The target is a protein annotated as 5-aminolevulic acid synthase from Paracoccaceae, possibly a single domain of it. Its site combines a largely hydrophobic helical surface, edged by acidic residues, with neighboring strands and loops.

Target sequence: MRLKTIGLAAGLMLASTALVSAQDIQAESYQLDGVQITVIAHPFLAEDELMTLRLVGQNRDALELFVPDGPGYAALAIAPEEGFVRNGVPVDSAIAISGLQDIDTARASALEACDAARQTTQNCVVALEVAPR

Starting antibody Fv: VH: QVQLQESGPGLVKPSQTLSLTCTVSGGSPNSIFSLWSWIRQPPGKGLEWIGVISRSGRTKYSPSLKSRVSISWDTSKNQFSLKLSSVTPADTAVYYCARNALIGFAVTLFYWGQGTMVTVSS VL: QSALTQPPSVSGTPGQSVTISCAGANNDNPEENYGSWYQQLPGTAPKLMIYKTSNRASGIPDRFSGSKSGNTASLTISGLQAEDEADYYCASPESIYVTVFGTGTKLTVL

The two are predicted to dock like this:
Amino acid sequence: MRLKTIGLAAGLMLASTALVSAQDIQAESYQLDGVQITVIAHPFLAEDELMTLRLVGQNRDALELFVPDGPGYAALAIAPEEGFVRNGVPVDSAIAISGLQDIDTARASALEACDAARQTTQNCVVALEVAPR
Amino acid sequence: QVQLQESGPGLVKPSQTLSLTCTVSGGSPNSIFSLWSWIRQPPGKGLEWIGVISRSGRTKYSPSLKSRVSISWDTSKNQFSLKLSSVTPADTAVYYCARNALIGFAVTLFYWGQGTMVTVSS
Amino acid sequence: QSALTQPPSVSGTPGQSVTISCAGANNDNPEENYGSWYQQLPGTAPKLMIYKTSNRASGIPDRFSGSKSGNTASLTISGLQAEDEADYYCASPESIYVTVFGTGTKLTVL
């Protein structure tokens, strides 16, 4: 197997905690290629799912799949009961929106698309954000 | 259930461009973590990965084919396509499309099409 | 350097256990669990059996199991049945998003 070790790059910040008024949800900040990536570590995320989100902040190829078109804001929304890869299968409700003019529009668009696609009853939440620096 | 079906010419002349289409049905290709692959298998031989495309159009290709291959989406038709230029008889194979997922550092091919035989011959 | 090495063939009798090996290039991160296994029945498309080294895909019987030791992944089939006669391929990432298949193993059930 020729998978290079993916370690923390120079400029990687340790996970930052942000206080969220209704829930103790921790946010982790990364910088890569001139953008800031925020991973929202919801407790419902499986370890594999959380590792995949962290990879977006640490690996150029992973980031490029999220934000293929260069500058702009991006967000990923997921349904808590569905995740984005469960039982080894990709989940269609996990939807990212990119290339937008501000983070509020990116969040709202991702949440709307995720809520329209989910098959379970809990509303979608944002799990990852990308902002230009 | 997601279903994948390959289509295209079964016979291609040497030096021409092989062009195949994979039609995706029975599901939505909207997940950012779903990836879409082409794989081929020459008669009596093993599987060879050709490349992958994301829903947003980002591609990665096998180094051995990179100079001759392109993969693209037609999102209005829910189809992704393979073009392989300057073909020779060595490109004769069954061509498969597949849906795969990124799980941590792994790409796994969860759903496969039935395959379509392409013969490169004069 | 790009293909994973598998034995060309293995055989067993019904009820026996067989193991198919998959030897790869150097792995710089031993905590990584990235290998997968595919079954190809004669005349059909491949089917995912095992992902992430040892996780069975949905609907795959418990008699199929995967493991890894060092640079070698293994598929073990216990309680061998006639319908297990097929070609088996391992796969592993070469890098993020780039997949390499093994050379393939023909399993014969005697």

HC and LC mark the antibody's heavy and light chains, and numbering runs sequentially along each chain. Each variant is built on and compared with the template, the best design so far. All structures are computed, and every effect rests on a model's assessment of the interface, not on measurement.

## Variant 1: HC S28G + F110W

HC S28 touches target D92 and forms a backbone hydrogen bond with it, while HC F110 rests on the target's G88–P90 loop. Replacing both has a neutral predicted influence on binding. Glycine loses its bond, but tryptophan gains one to the backbone of target G88, so the changes may offset each other.

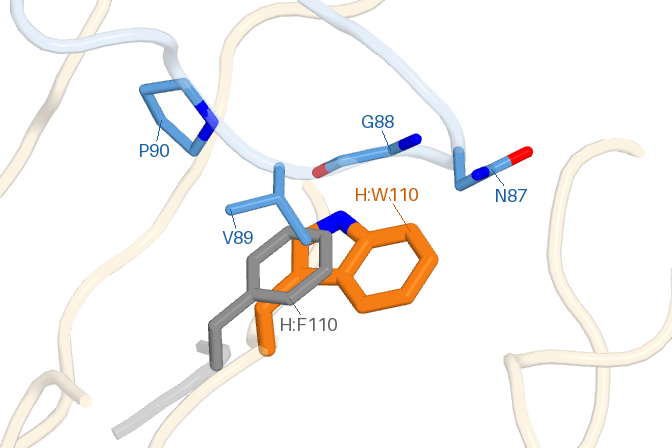
HC F110W beside target G88, V89 and P90, with the old side chain gray, the new one orange and target residues blue. In every panel, a dashed line is a polar contact in that particular model; the text goes by what most predictions agree on, which may be fewer bonds.

## Variant 2: HC I103R + LC E94W

HC I103 lies against target D48, V85 and G88; LC E94 has no steady partner. Benchmarked against the template, this variant ranks about equally for predicted binding. Arginine forms a salt bridge with target D48, perhaps compensating for lost contact with G88. The tryptophan finds no lasting contact.

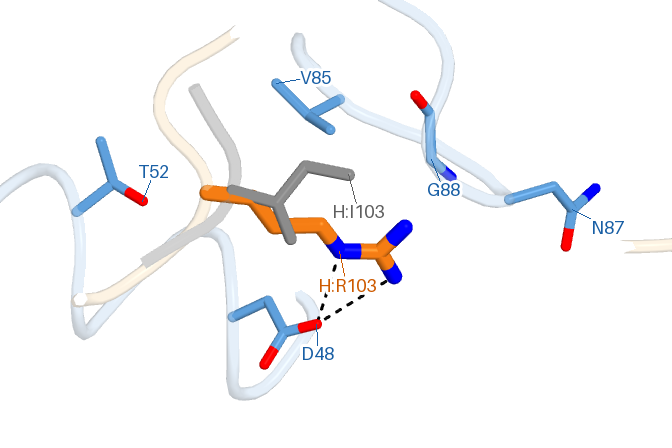
HC I103R with target D48, V85 and G88.

## Variant 3: LC Y97R

LC Y97 sits against target D61 and L65. With LC Y97R, predicted affinity stays about where it was. Arginine still touches target L65 and forms salt bridges with D61 and E64. Burying charges strips away their water, a cost that may cancel the gain.

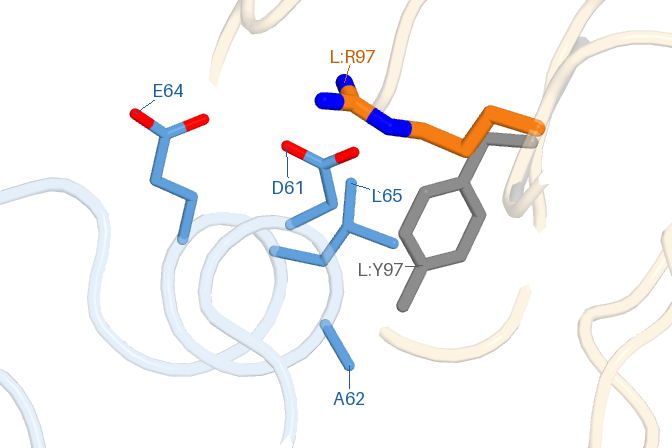
LC Y97R with target D61, E64 and L65.

## Variant 4: LC I96T

LC I96 contacts target L55 and D61. The LC I96T variant is predicted to bind about as tightly as the template. Threonine trades hydrophobic contact with target L55 for a hydrogen bond to N59, apparently an even exchange.

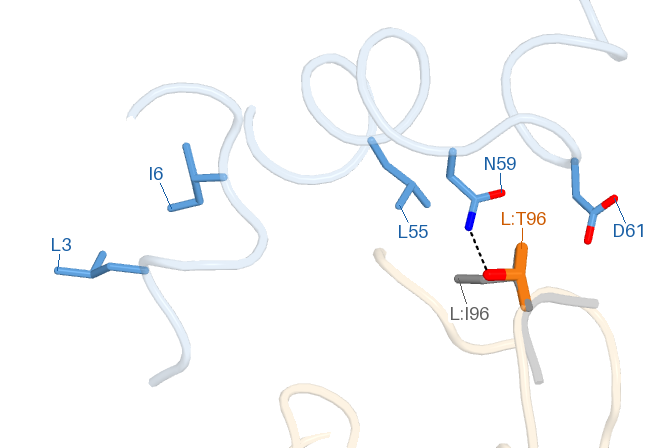
LC I96T with target L55, N59 and D61.

## Variant 5: LC E94D

LC E94 makes no consistent contact with the target. Shortening it to aspartate has a neutral influence on modelled binding. The new residue keeps the charge and only grazes target R2 and L3, suggesting a peripheral position.

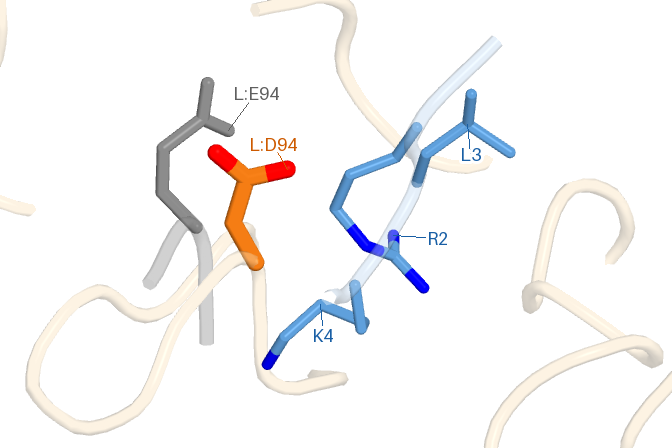
LC E94D with target R2, L3 and K4.

## Variant 6: HC S28D + LC Y97F

HC S28 bonds to target D92, and LC Y97 meets target D61 and L65. Against the template, the pair ranks about equally for predicted binding. Phenylalanine preserves both contacts, so the tyrosine hydroxyl seems dispensable here. Aspartate gives up the bond to target D92 without evident cost.

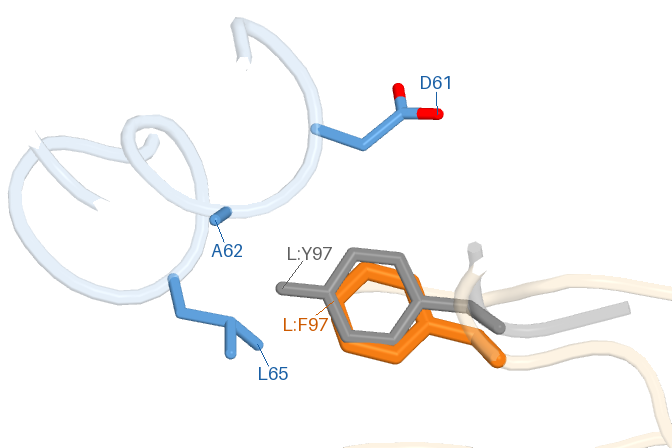
LC Y97F with target D61, A62 and L65.

## Variant 7: HC N30R

HC N30, in CDR-H1, only brushes target D92, A94 and I95. With HC N30R, predicted affinity rises, and this variant becomes the template. Arginine lies against target I95. Its length probably turns a glancing contact into a useful one, and its charge may suit the acidic surroundings.

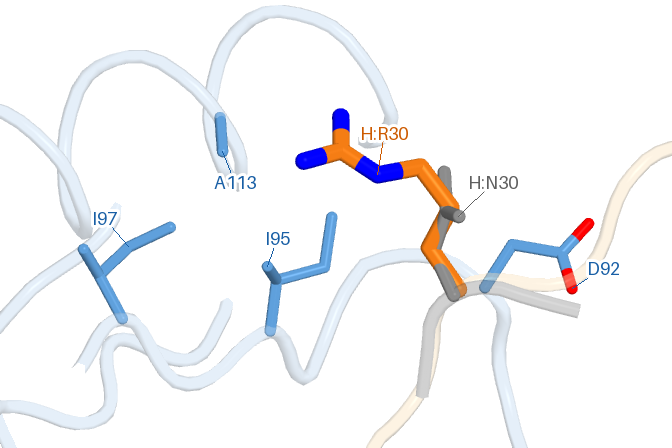
HC N30R with target D92, I95 and I97.

## Variant 8: HC F110P

In this template, HC F110 of CDR-H3 rests on target P90. The HC F110P variant is predicted to bind more tightly and is carried forward.

Proline only skims the target's G88–P90 loop, but the antibody shifts, and HC R30 leaves target I95 for a salt bridge with target D69. The benefit may come from this repositioning, or from proline restricting the CDR's backbone, more than from local contact.

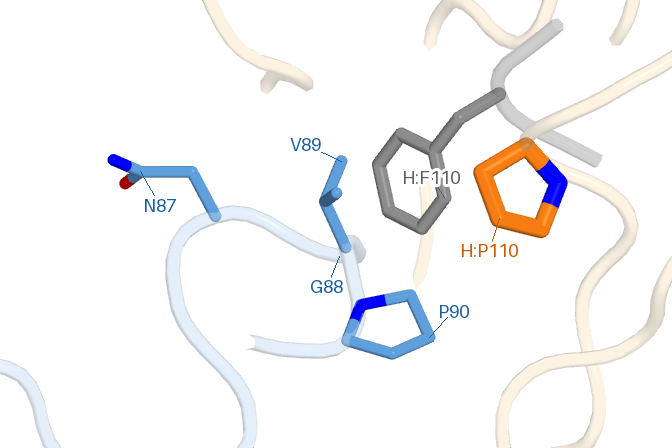
HC F110P with target G88, V89 and P90.

## Variant 9: LC E32Y

LC E32, in CDR-L1, has no regular partner on the target. Tyrosine here has a neutral predicted influence on binding and is not kept. It just reaches target N59, probably too lightly to help. The bridge from HC R30 to target D69 disappears, hinting that this bridge alone does not explain the previous gain.

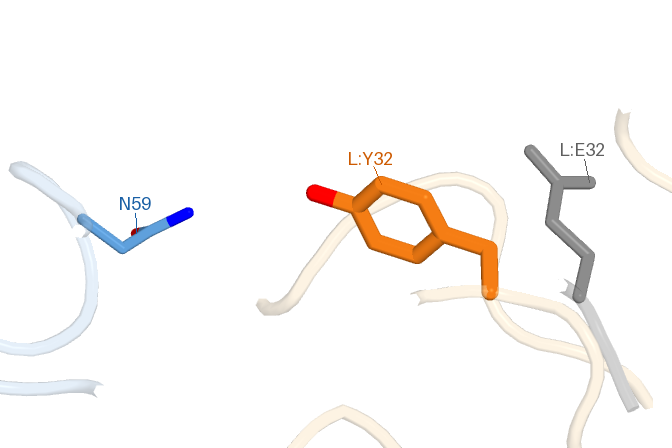
LC E32Y with target N59.

## Variant 10: HC A101V + G104D

Within CDR-H3, HC A101 touches target P90, and HC G104 makes a backbone hydrogen bond to target T52. Benchmarked against the template, this variant ranks higher for predicted binding, and both replacements are kept.

Valine stays on target P90, while aspartate retains the backbone bond and adds contact with target M51. HC F33 also reaches target L53. Fuller packing is a plausible cause, though neither replacement can be credited separately.

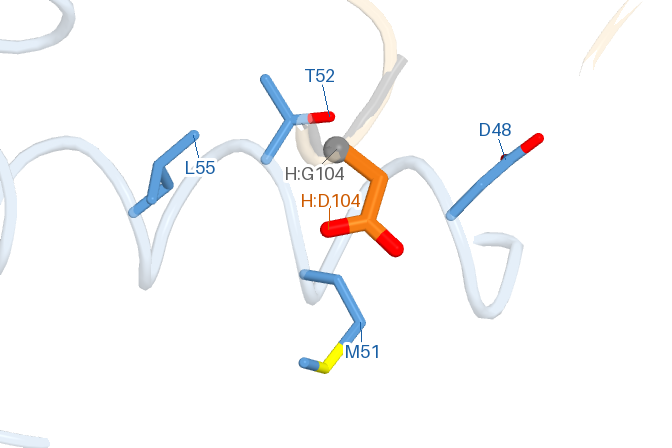
HC G104D with target D48, M51, T52 and L55.

## Variant 11: HC L35R

HC L35 meets target L65, leucine against leucine. With HC L35R, predicted affinity falls. Arginine still reaches target L65, but HC L102 loses target T52. A charge probably fits this hydrophobic spot poorly, and a new backbone bond between LC S58 and target N87 does not make up the loss.

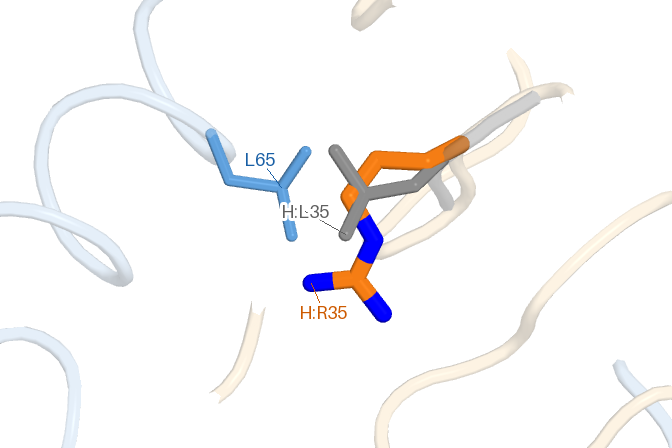
HC L35R with target L65.

## Variant 12: HC I103F + LC E32Y

HC I103 nestles among target D48, V85 and G88, while LC E32 lacks a steady contact. The double variant is expected to bind less tightly than the template. Tyrosine hydrogen-bonds to target N59, but phenylalanine misses target G88, and HC L102 loses target T52. Since LC E32Y was neutral on an earlier template, suspicion falls on the phenylalanine.

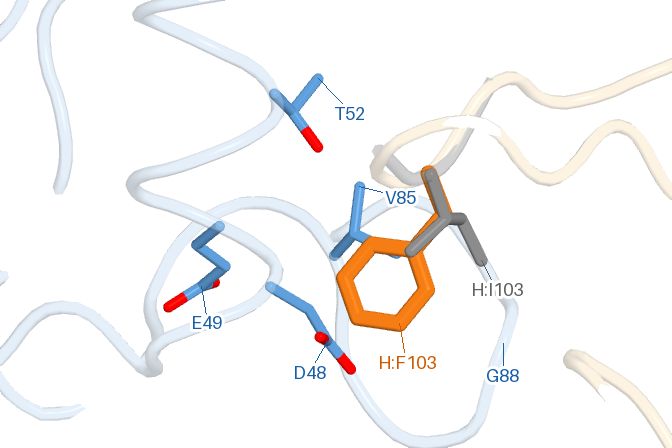
HC I103F with target D48, E49, T52, V85 and G88.

## Variant 13: HC L102F

HC L102 fits among target T52, L55, A62 and L65 on the helical surface. Phenylalanine here is predicted to disfavor binding. The ring misses target L65, and other contacts lapse, including HC I103 with target G88 and HC R30 with target D69. The extra bulk probably unsettles a snug fit.

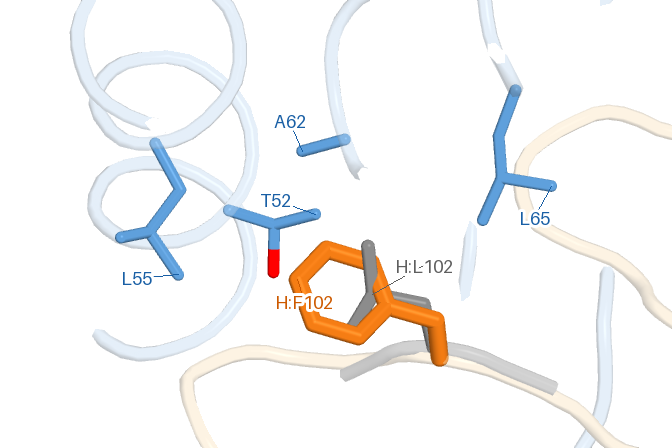
HC L102F with target T52, L55, A62 and L65.

## Variant 14: HC I103F

HC I103, against target D48, V85 and G88, is now replaced alone. Compared with the template, the variant ranks lower for predicted binding. Phenylalanine keeps those partners, but HC L102 again loses target T52, and LC Y51 loses its hydrogen bond to the target G88 backbone. The ring seems to fit at its neighbors' expense.

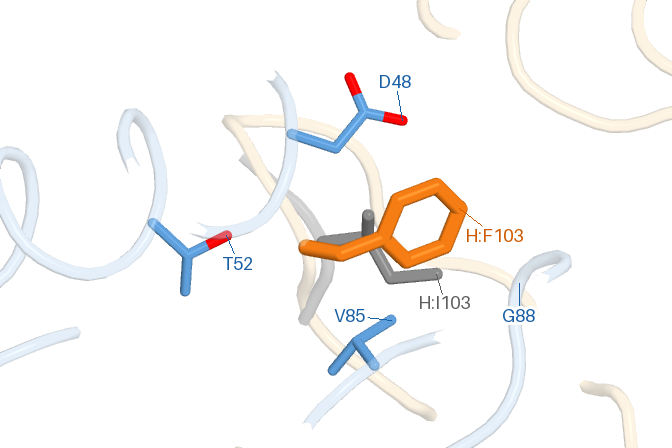
HC I103F with target D48, T52, V85 and G88.

## Variant 15: HC R55N + I103S

HC R55, in CDR-H2, leans on target P68, and HC I103 spans target D48, V85 and G88. With both replacements, predicted affinity falls sharply. Asparagine has no steady contact, serine makes only faint ones, and HC P110 and Y111 both leave target V89. Shortening the side chains likely removes support at separate places, though each one's share is unknown.

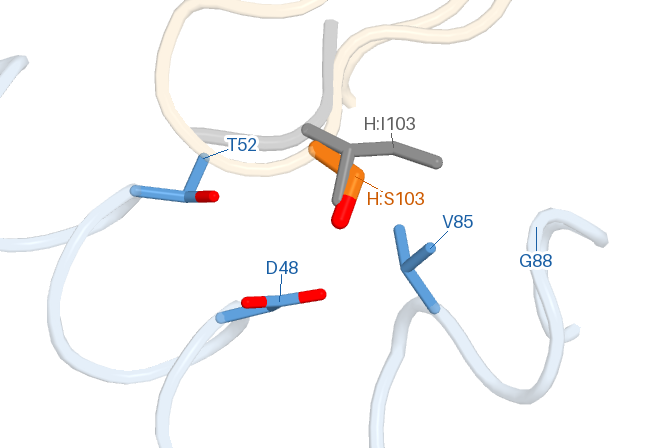
HC I103S with target D48, T52, V85 and G88.

## Variant 16: HC I103D

HC I103 presents an uncharged, branched side chain to target D48, V85 and G88. The HC I103D variant is predicted to bind less tightly than the template. Aspartate still touches target D48 and V85 but puts a negative charge beside D48. Repulsion is a likely cause, consistent with arginine being tolerated here earlier.

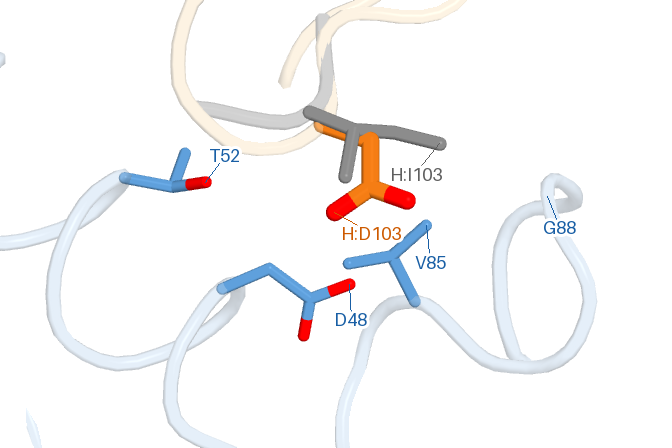
HC I103D with target D48, T52, V85 and G88.

## What the target wants

The best design is variant 10, carrying HC N30R + A101V + G104D + F110P. Its predicted binding ranks far above the start, and its interface is modelled with confidence.

Final sequence: VH: QVQLQESGPGLVKPSQTLSLTCTVSGGSPRSIFSLWSWIRQPPGKGLEWIGVISRSGRTKYSPSLKSRVSISWDTSKNQFSLKLSSVTPADTAVYYCARNVLIDFAVTLPYWGQGTMVTVSS VL: QSALTQPPSVSGTPGQSVTISCAGANNDNPEENYGSWYQQLPGTAPKLMIYKTSNRASGIPDRFSGSKSGNTASLTISGLQAEDEADYYCASPESIYVTVFGTGTKLTVL

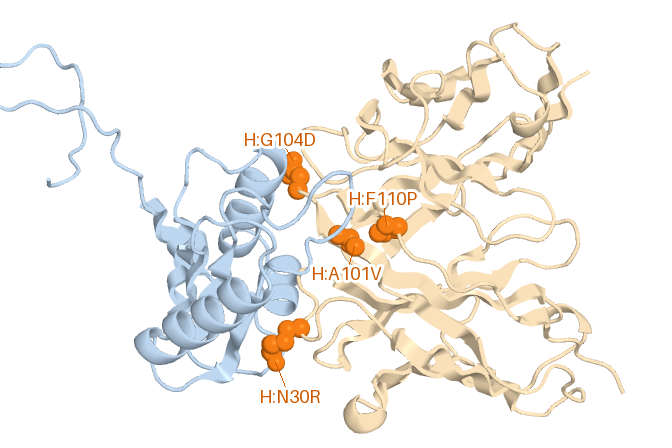
The final complex, with the target pale blue, the antibody pale orange and side chains that differ from the start as orange spheres.

The predictions favor a closely fitted hydrophobic center. HC F33, L35, L102 and F105 cover the target's helical surface, with leucine preferred over arginine at HC 35 and over phenylalanine at HC 102. Isoleucine suits HC 103, between target D48 and V85. Nearby, the predictions favor HC V101 and D104 as a pair, against target P90 and M51, and a compact proline at HC 110.

Around that center, they favor a long, positive side chain at HC 30, within reach of target D69. Other added salt bridges and hydrogen bonds bring no evident gain, and LC 94, 96 and 97 tolerate the replacements tried without improving. The changes to avoid are a positive charge at HC 35, aromatic bulk at HC 102 or 103, an acid at HC 103 beside target D48, and short polar residues at HC 55 and 103 together.